The target is a bacterial DUF2218 domain-containing protein.

Target sequence: MPTSTAAVATDRGGRYIKQLCSHFSKKAESVYDESSGHTVFEFGEARMTATDTELRLEVSAADEPLLGRVEYVVADHLERFAARDGLTVEWRRDT

Starting nanobody (VHH), numbered sequentially rather than by an antibody scheme: QVQLQESGGGLVQPGGSLRLSCAASGTSSSFGLAGWYRQAPGKERELVASITLGGSTLYAESVEGRFTISRDNVKNTLYLQMNSLKPEDTAMYYCRDARDGSWGQGTQVTVSS

All structures and outcomes here come from computation, not from measurement.

## Round 1: T52G + L58Y

The variant assessed first carries T52G + L58Y, and its predicted binding is weaker than that of the template, meaning the best design so far (here, the starting nanobody).

Both mutations lie in the binder's CDR2 loop. T52 rests against target H38, a contact that glycine, with no side chain, gives up. L58 lies against target G37, H38 and R47; tyrosine keeps H38 and R47 and hydrogen-bonds to target S36. Binder Y37 also gains a hydrogen bond to the backbone of target Y32. Lost packing or a looser loop at 52 may outweigh these gains, but either mutation could be responsible. Neither is kept.

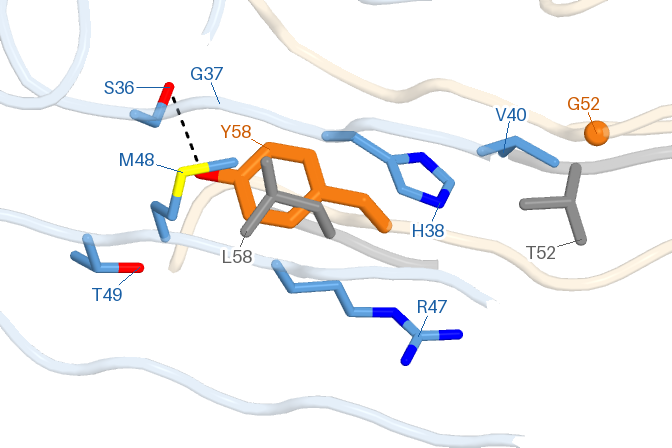
L58Y and T52G near target S36, H38, V40 and R47, with old side chains in gray, new ones in orange and target residues in blue. These views use one predicted model apiece and draw its polar contacts as dashes; a bond that most other predictions lack is treated as absent in the text.

## Round 2: F31L + L58F

F31L + L58F is predicted to stabilize the complex, and both mutations enter the template.

In CDR1, position 31 makes no lasting target contact with either side chain. At 58, phenylalanine keeps leucine's contacts with target H38 and R47 and touches S36 in place of G37. A flat aromatic ring plausibly suits a surface formed by a histidine ring and a long arginine side chain. In the binder's framework, Y37 gains a hydrogen bond to the backbone of target Y32, and E44 comes against target E34. The contacts point to L58F, though the pairing prevents us from crediting it alone.

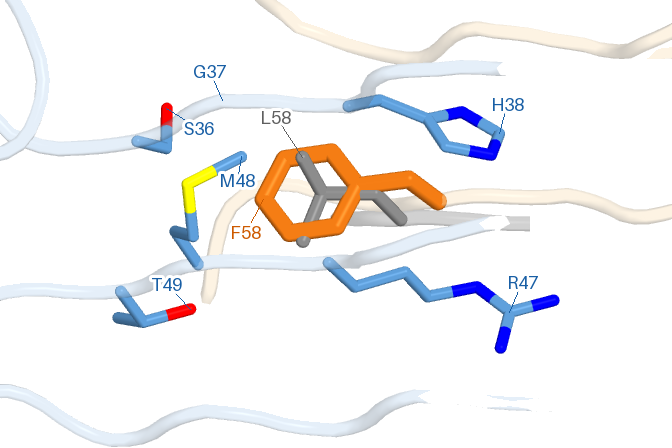
L58F beside target S36, G37, H38 and R47.

## Round 3: L53R

Introduced into the template, L53R is a predicted improvement for binding and is carried forward.

Neither leucine nor arginine at this CDR2 position holds a steady target contact in this comparison, so the contacts do not explain the gain. Target E29 is nearby, however, and other models of the same design show R53 forming a salt bridge with it. Attraction between opposite charges is a reasonable inference.

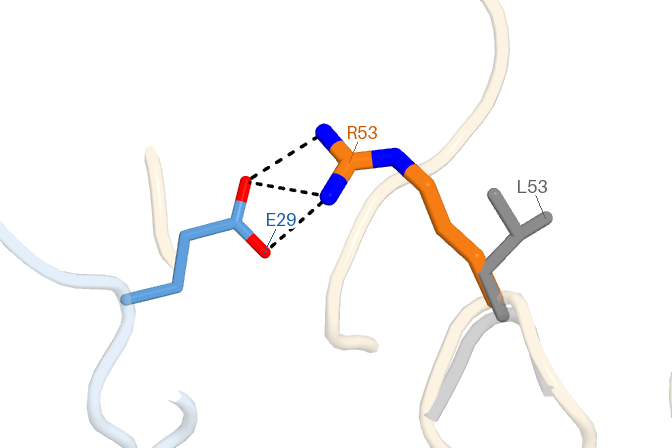
L53R with target E29.

## Round 4: D100T

Compared with the template, the binder carrying D100T shows a gain in predicted affinity. The mutation joins F31L, L53R and L58F.

This CDR3 position has no persistent contact with the target before or after. Removing a negative charge might help against a site that includes target E29, D33, E34 and E45, or threonine might alter the loop's shape. The contacts establish neither idea.

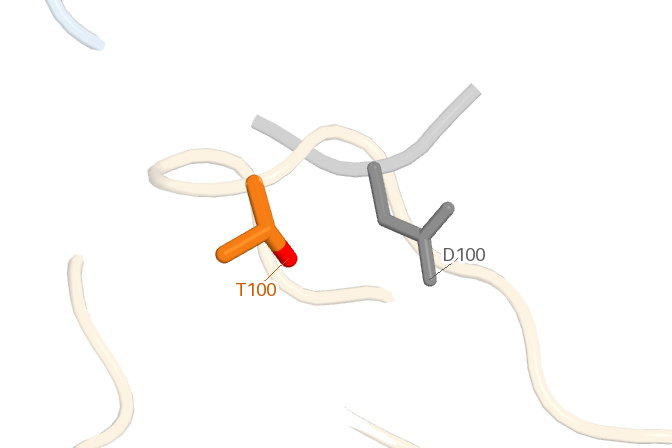
D100T, with no target residue close enough to be drawn.

## Round 5: L33P

The binder carrying L33P falls far short of the template in predicted binding, and the mutation is dropped.

L33, in CDR1, nestles among target E29, S30, V31, H38 and V40 and makes a backbone hydrogen bond to E29. With proline, the binder cannot be placed reliably on the target. Proline has no backbone NH to donate, restricts the loop's geometry and lacks leucine's reach, so it probably compromises both the bond and the packing.

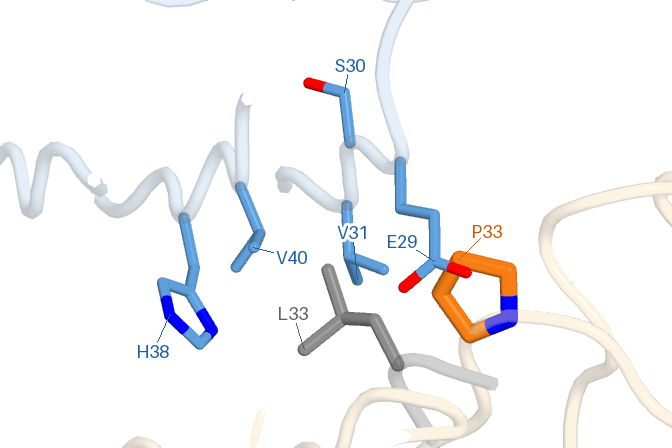
L33P among target E29, S30, V31, H38 and V40.

## Round 6: S56N + R99P

After S56N + R99P, predicted binding deteriorates sharply, so the template stands.

In the template, S56 of CDR2 hydrogen-bonds to target E45 and R47, while R99 of CDR3 only grazes target E29. Neither replacement holds a contact, and the salt bridge between binder E61 and target R56 disappears too. Asparagine is polar but may be too long to reproduce serine's bonds, and proline may distort CDR3. Their effects cannot be separated here.

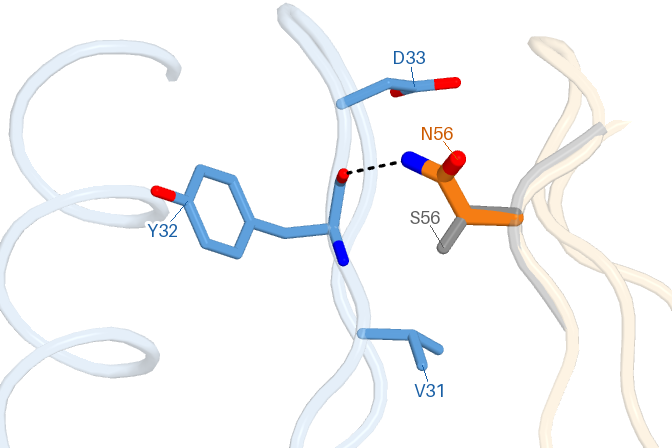
S56N, with the old binder laid onto the new pose and target V31, Y32 and D33 drawn.

## Round 7: G32L

The variant under assessment is G32L, and its computed binding is much weaker than the template's. It is set aside.

G32, in CDR1, just brushes target E29. Leucine makes fuller contact there, but binder T52 loses its packing against target V40. Added contact need not mean a better interface: a side chain here may shift the binder, or prevent a backbone shape that glycine allows next to L33.

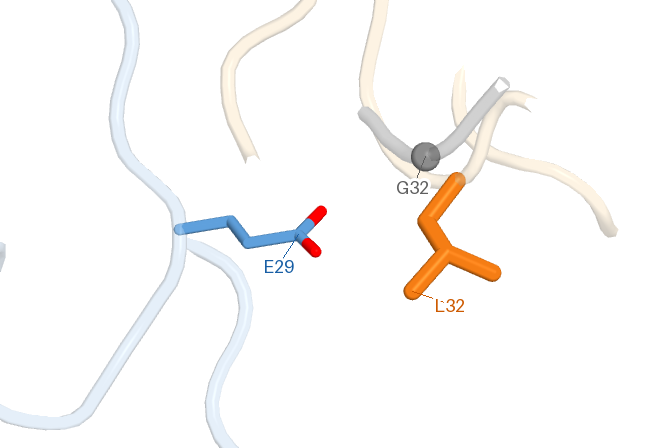
G32L beside target E29.

## Round 8: G32R + T52S

The expected outcome of G32R + T52S is a less stable complex, and neither mutation is retained.

R32 lies against target E29 but forms no salt bridge, despite the opposite charges. At binder position 52, threonine's packing on target V40 dwindles to serine's glancing contact with V40 and E45. Threonine's extra methyl group may matter against the nonpolar valine, although losing glycine at 32 could also account for the result.

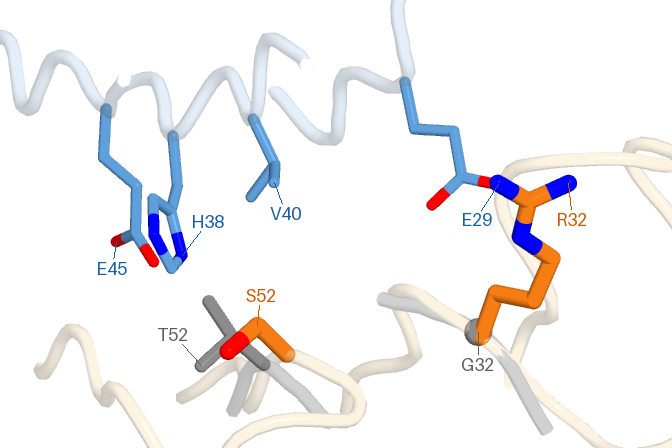
T52S and G32R with target E29, H38, V40 and E45.

## Round 9: L33S + T52Q

Brought into the template, L33S + T52Q is a major setback for predicted binding and is discarded.

No dependable binding arrangement emerges, so we can reason only from the old contacts. Serine is probably too small and polar to replace L33 against target V31, H38 and V40. Glutamine puts a long polar side chain where compact T52 meets target V40. Either change could be costly.

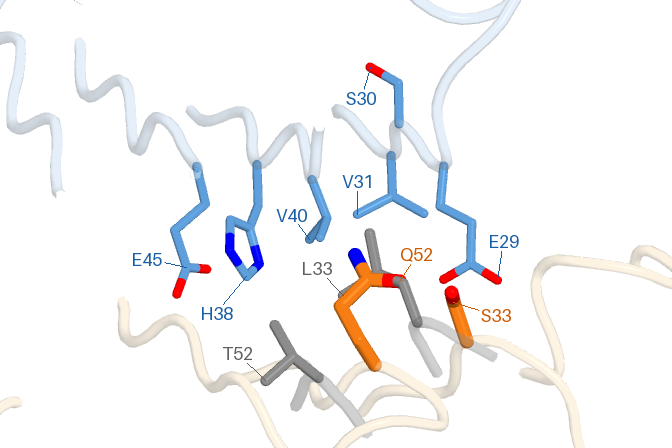
L33S and T52Q with target E29, V31, H38, V40 and E45.

## Round 10: S50L + F58N

Relative to the template, the binder with S50L + F58N shows a large loss of predicted affinity and is not kept.

Both original CDR2 residues engage target H38: S50 through a hydrogen bond, and F58 through packing that extends to target S36 and R47. Leucine has no hydroxyl and asparagine no aromatic ring. The variant's position on the target is uncertain, but a weakened hold around that histidine is a plausible cause.

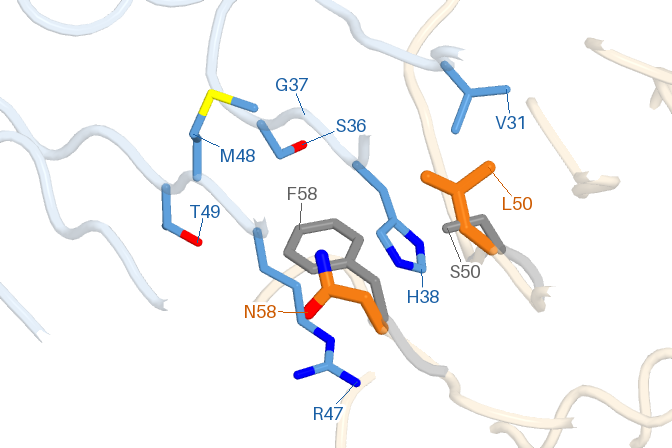
F58N and S50L, with the variant laid onto the earlier design's pose near target V31, S36, H38 and R47.

## Round 11: R53K + F58Y

Carrying R53K + F58Y, the binder is predicted to underperform the template by a wide margin. Both mutations are rejected.

The swaps look conservative, yet modelling finds no convincing placement for the variant. Lysine keeps the positive charge but may not reproduce the geometry of R53's salt bridge with target E29. Tyrosine adds a hydroxyl to the ring lying on target S36, H38 and R47. It finds room there in round 1, so a simple clash is doubtful, and neither round tests it alone.

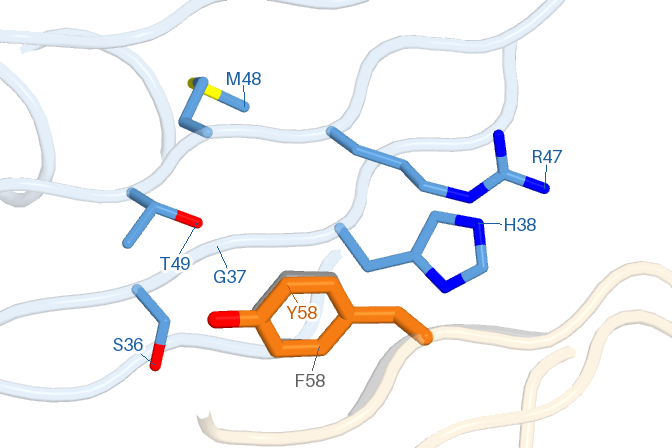
F58Y, with the variant laid onto the earlier design's pose beside target S36, H38 and R47.

## Round 12: G32R + F58N

With G32R + F58N, modelled binding worsens greatly, and the template is unchanged.

Arginine replaces the glycine that skims target E29, while asparagine removes the ring covering target S36, H38 and R47. The resulting complex is too uncertain for new contacts to be read. Each mutation has appeared in another unfavorable pair, so both are suspect.

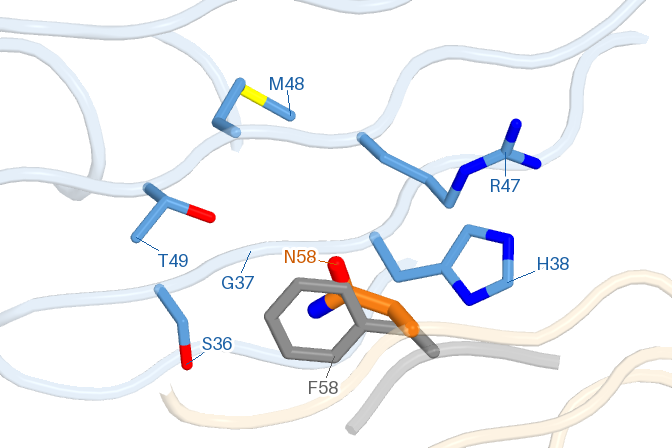
F58N near target S36, G37, H38 and R47.

## Round 13: G32R + F58K

Here the variant is G32R + F58K, whose predicted binding is far weaker than the template's. It is not carried forward.

Again the binder finds no well-defined position. Lysine would trade F58's flat packing surface for a flexible chain and put a positive charge near target R47, inviting repulsion. Because the glycine beside target E29 is also replaced, lysine's share of the loss is unknown.

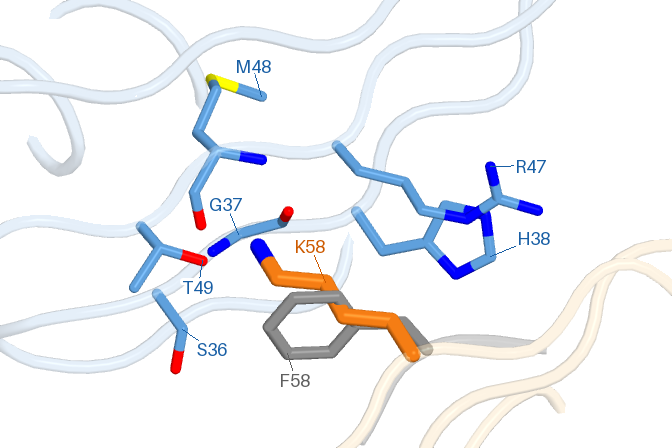
F58K, with the variant laid onto the earlier design's pose near target S36, H38 and R47.

## Round 14: R53N + F58L

R53N + F58L is computed to destabilize the complex severely, so the template stays.

The binder now sits differently on the target. Position 53 exchanges its salt bridge with target E29 for a backbone hydrogen bond to target D33. Position 58 leaves target S36, H38 and R47 for E29, V31 and V40. Leucine at 58 is compatible with the original arrangement in the starting design, which suggests that it does not force this move by itself.

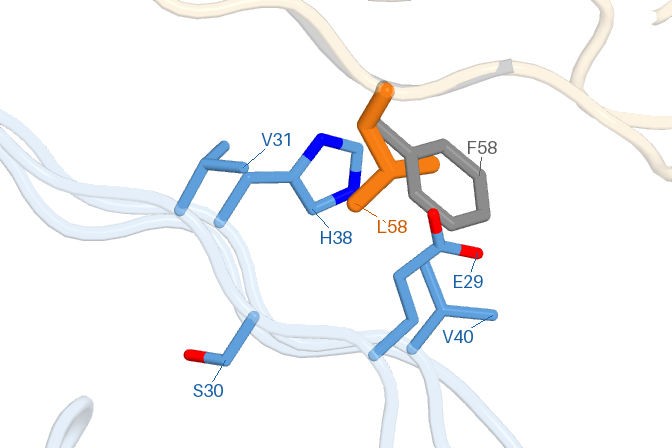
F58L, with the old binder laid onto the new pose beside target E29, V31, H38 and V40.

## Round 15: G32I + T57L

Introducing G32I + T57L sets predicted binding back a long way, and neither mutation is adopted.

I32 presses against target E29, and binder R99 gains a backbone hydrogen bond to that residue. In CDR2, however, T57's backbone hydrogen bond to target R47 gives way to faint contact between L57 and target H38 and R47. Also lost are T52's packing on target V40, S56's bond to target R47 and E61's salt bridge with target R56. As in round 7, bulk at 32 may pull CDR2 out of position, though T57L could contribute.

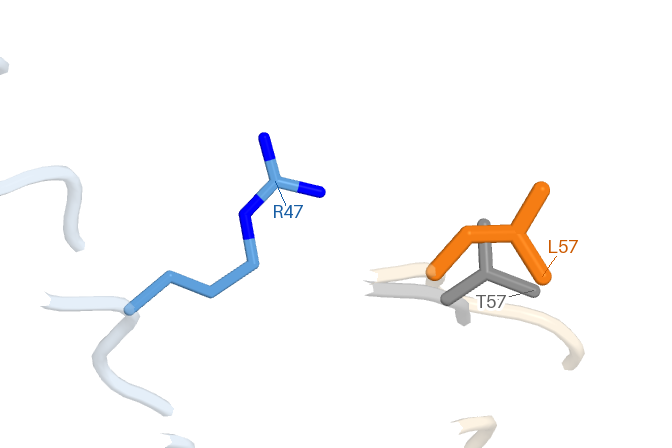
T57L beside target R47.

## Round 16: F58N

Against the template, the binder carrying F58N alone shows a steep drop in expected affinity. F58 is retained.

Asparagine still touches target H38 and R47 but no longer reaches S36. Binder S50 gains packing on target H38, while binder E61 loses its salt bridge with target R56. This round isolates position 58 and suggests that a small polar amide cannot replace a broad aromatic face. F58N could thus explain much of rounds 10 and 12, although its partners there are not cleared.

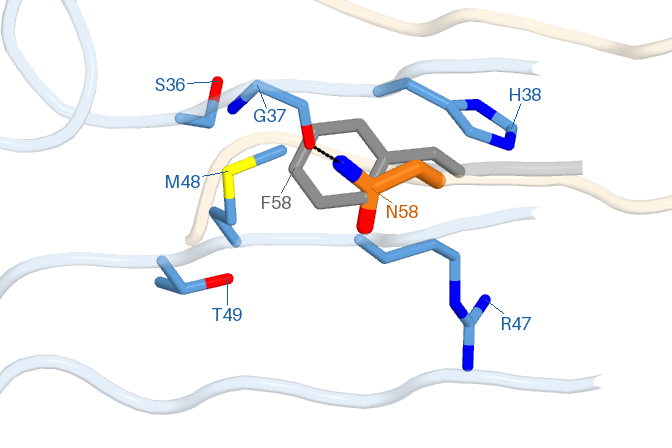
F58N with target S36, H38, R47 and their neighbors.

## Round 17: L33I

The L33I binder trails the template badly in predicted binding, so leucine stays.

Isoleucine preserves the backbone hydrogen bond to target E29 and the packing on E29, V31 and V40. It picks up target T39 but loses S30 and H38, and the salt bridge from binder E61 to target R56 also goes. The two side chains are equal in size and similarly hydrophobic, but isoleucine branches closer to the backbone. This site therefore appears to select for shape.

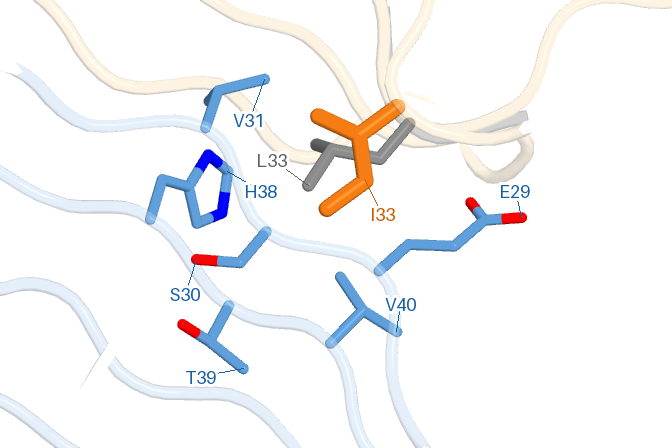
L33I among target E29, S30, V31, H38, T39 and V40.

## Round 18: T57S

Following T57S, predicted binding remains comparable, and the template keeps T57.

Both residues make the backbone hydrogen bond to target R47. That bond does not require threonine's methyl group, which probably explains why the smaller side chain is tolerated.

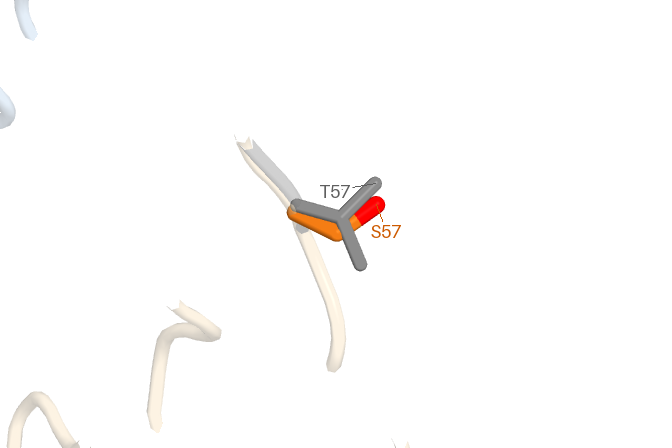
T57S, with no target residue near enough to be drawn.

## Round 19: R53P + A98V

The variant assessed is R53P + A98V, and its modelled binding is weaker than the template's. Neither mutation is kept.

Proline at 53 gives up the salt bridge with target E29 and makes no lasting contact in its place. In CDR3, valine rests against target E29 as A98 does, gaining no new partner. The lost charge pair is a likely cause, but a stiffer CDR2 or valine's extra bulk cannot be excluded.

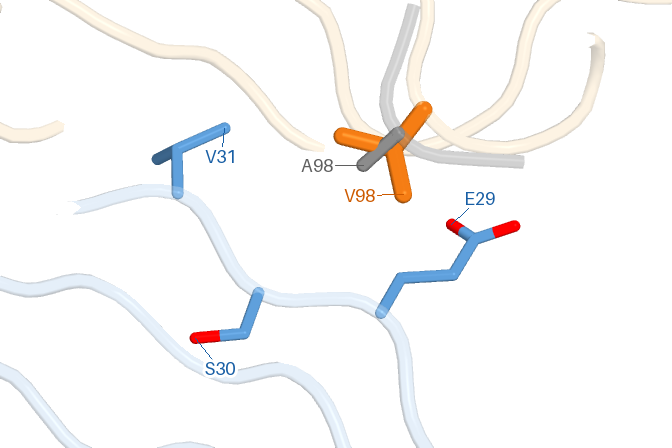
A98V near target E29, S30 and V31.

## The best design and what this target favors

The best design is the template from round 4, carrying F31L + L53R + L58F + D100T. It is predicted to bind far better than the starting nanobody, and its interface is modelled with confidence.

Final sequence: QVQLQESGGGLVQPGGSLRLSCAASGTSSSLGLAGWYRQAPGKERELVASITRGGSTFYAESVEGRFTISRDNVKNTLYLQMNSLKPEDTAMYYCRDARTGSWGQGTQVTVSS

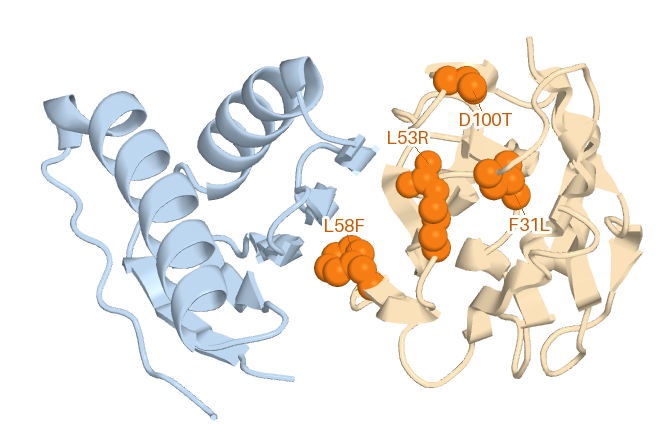
The whole final complex, with the target in pale blue, the binder in pale orange and side chains that differ from the start as orange spheres.

The predictions favor a binder that covers the target's exposed strands with well-fitted nonpolar side chains. Position 33 calls for leucine against target V31, H38 and V40, and position 58 does best with phenylalanine against target S36, H38 and R47. Glycine is preferred at binder position 32. A single mutation at each of these positions is enough to cause a large predicted loss.

Around them, the models favor small hydroxyl-bearing residues in CDR2: S50 bonding to target H38, T52 resting on target V40, S56 bonding to target E45 and R47, and threonine or serine at 57. The evidence for 50, 52 and 56 is less certain because it comes from paired mutations. Arginine is favored at 53, near target E29, and threonine over aspartate at 100. The framework also takes part, though it is untested by mutation: Y37 and L47 meet the target's V31 to D33 stretch, and E61 pairs with target R56.

The predictions argue against bulk at binder position 32, proline or even isoleucine at 33, and a small polar or, less certainly, a positively charged side chain at 58. They also disfavor extra contact with target E29 when it comes at the expense of CDR2's hold on the strands.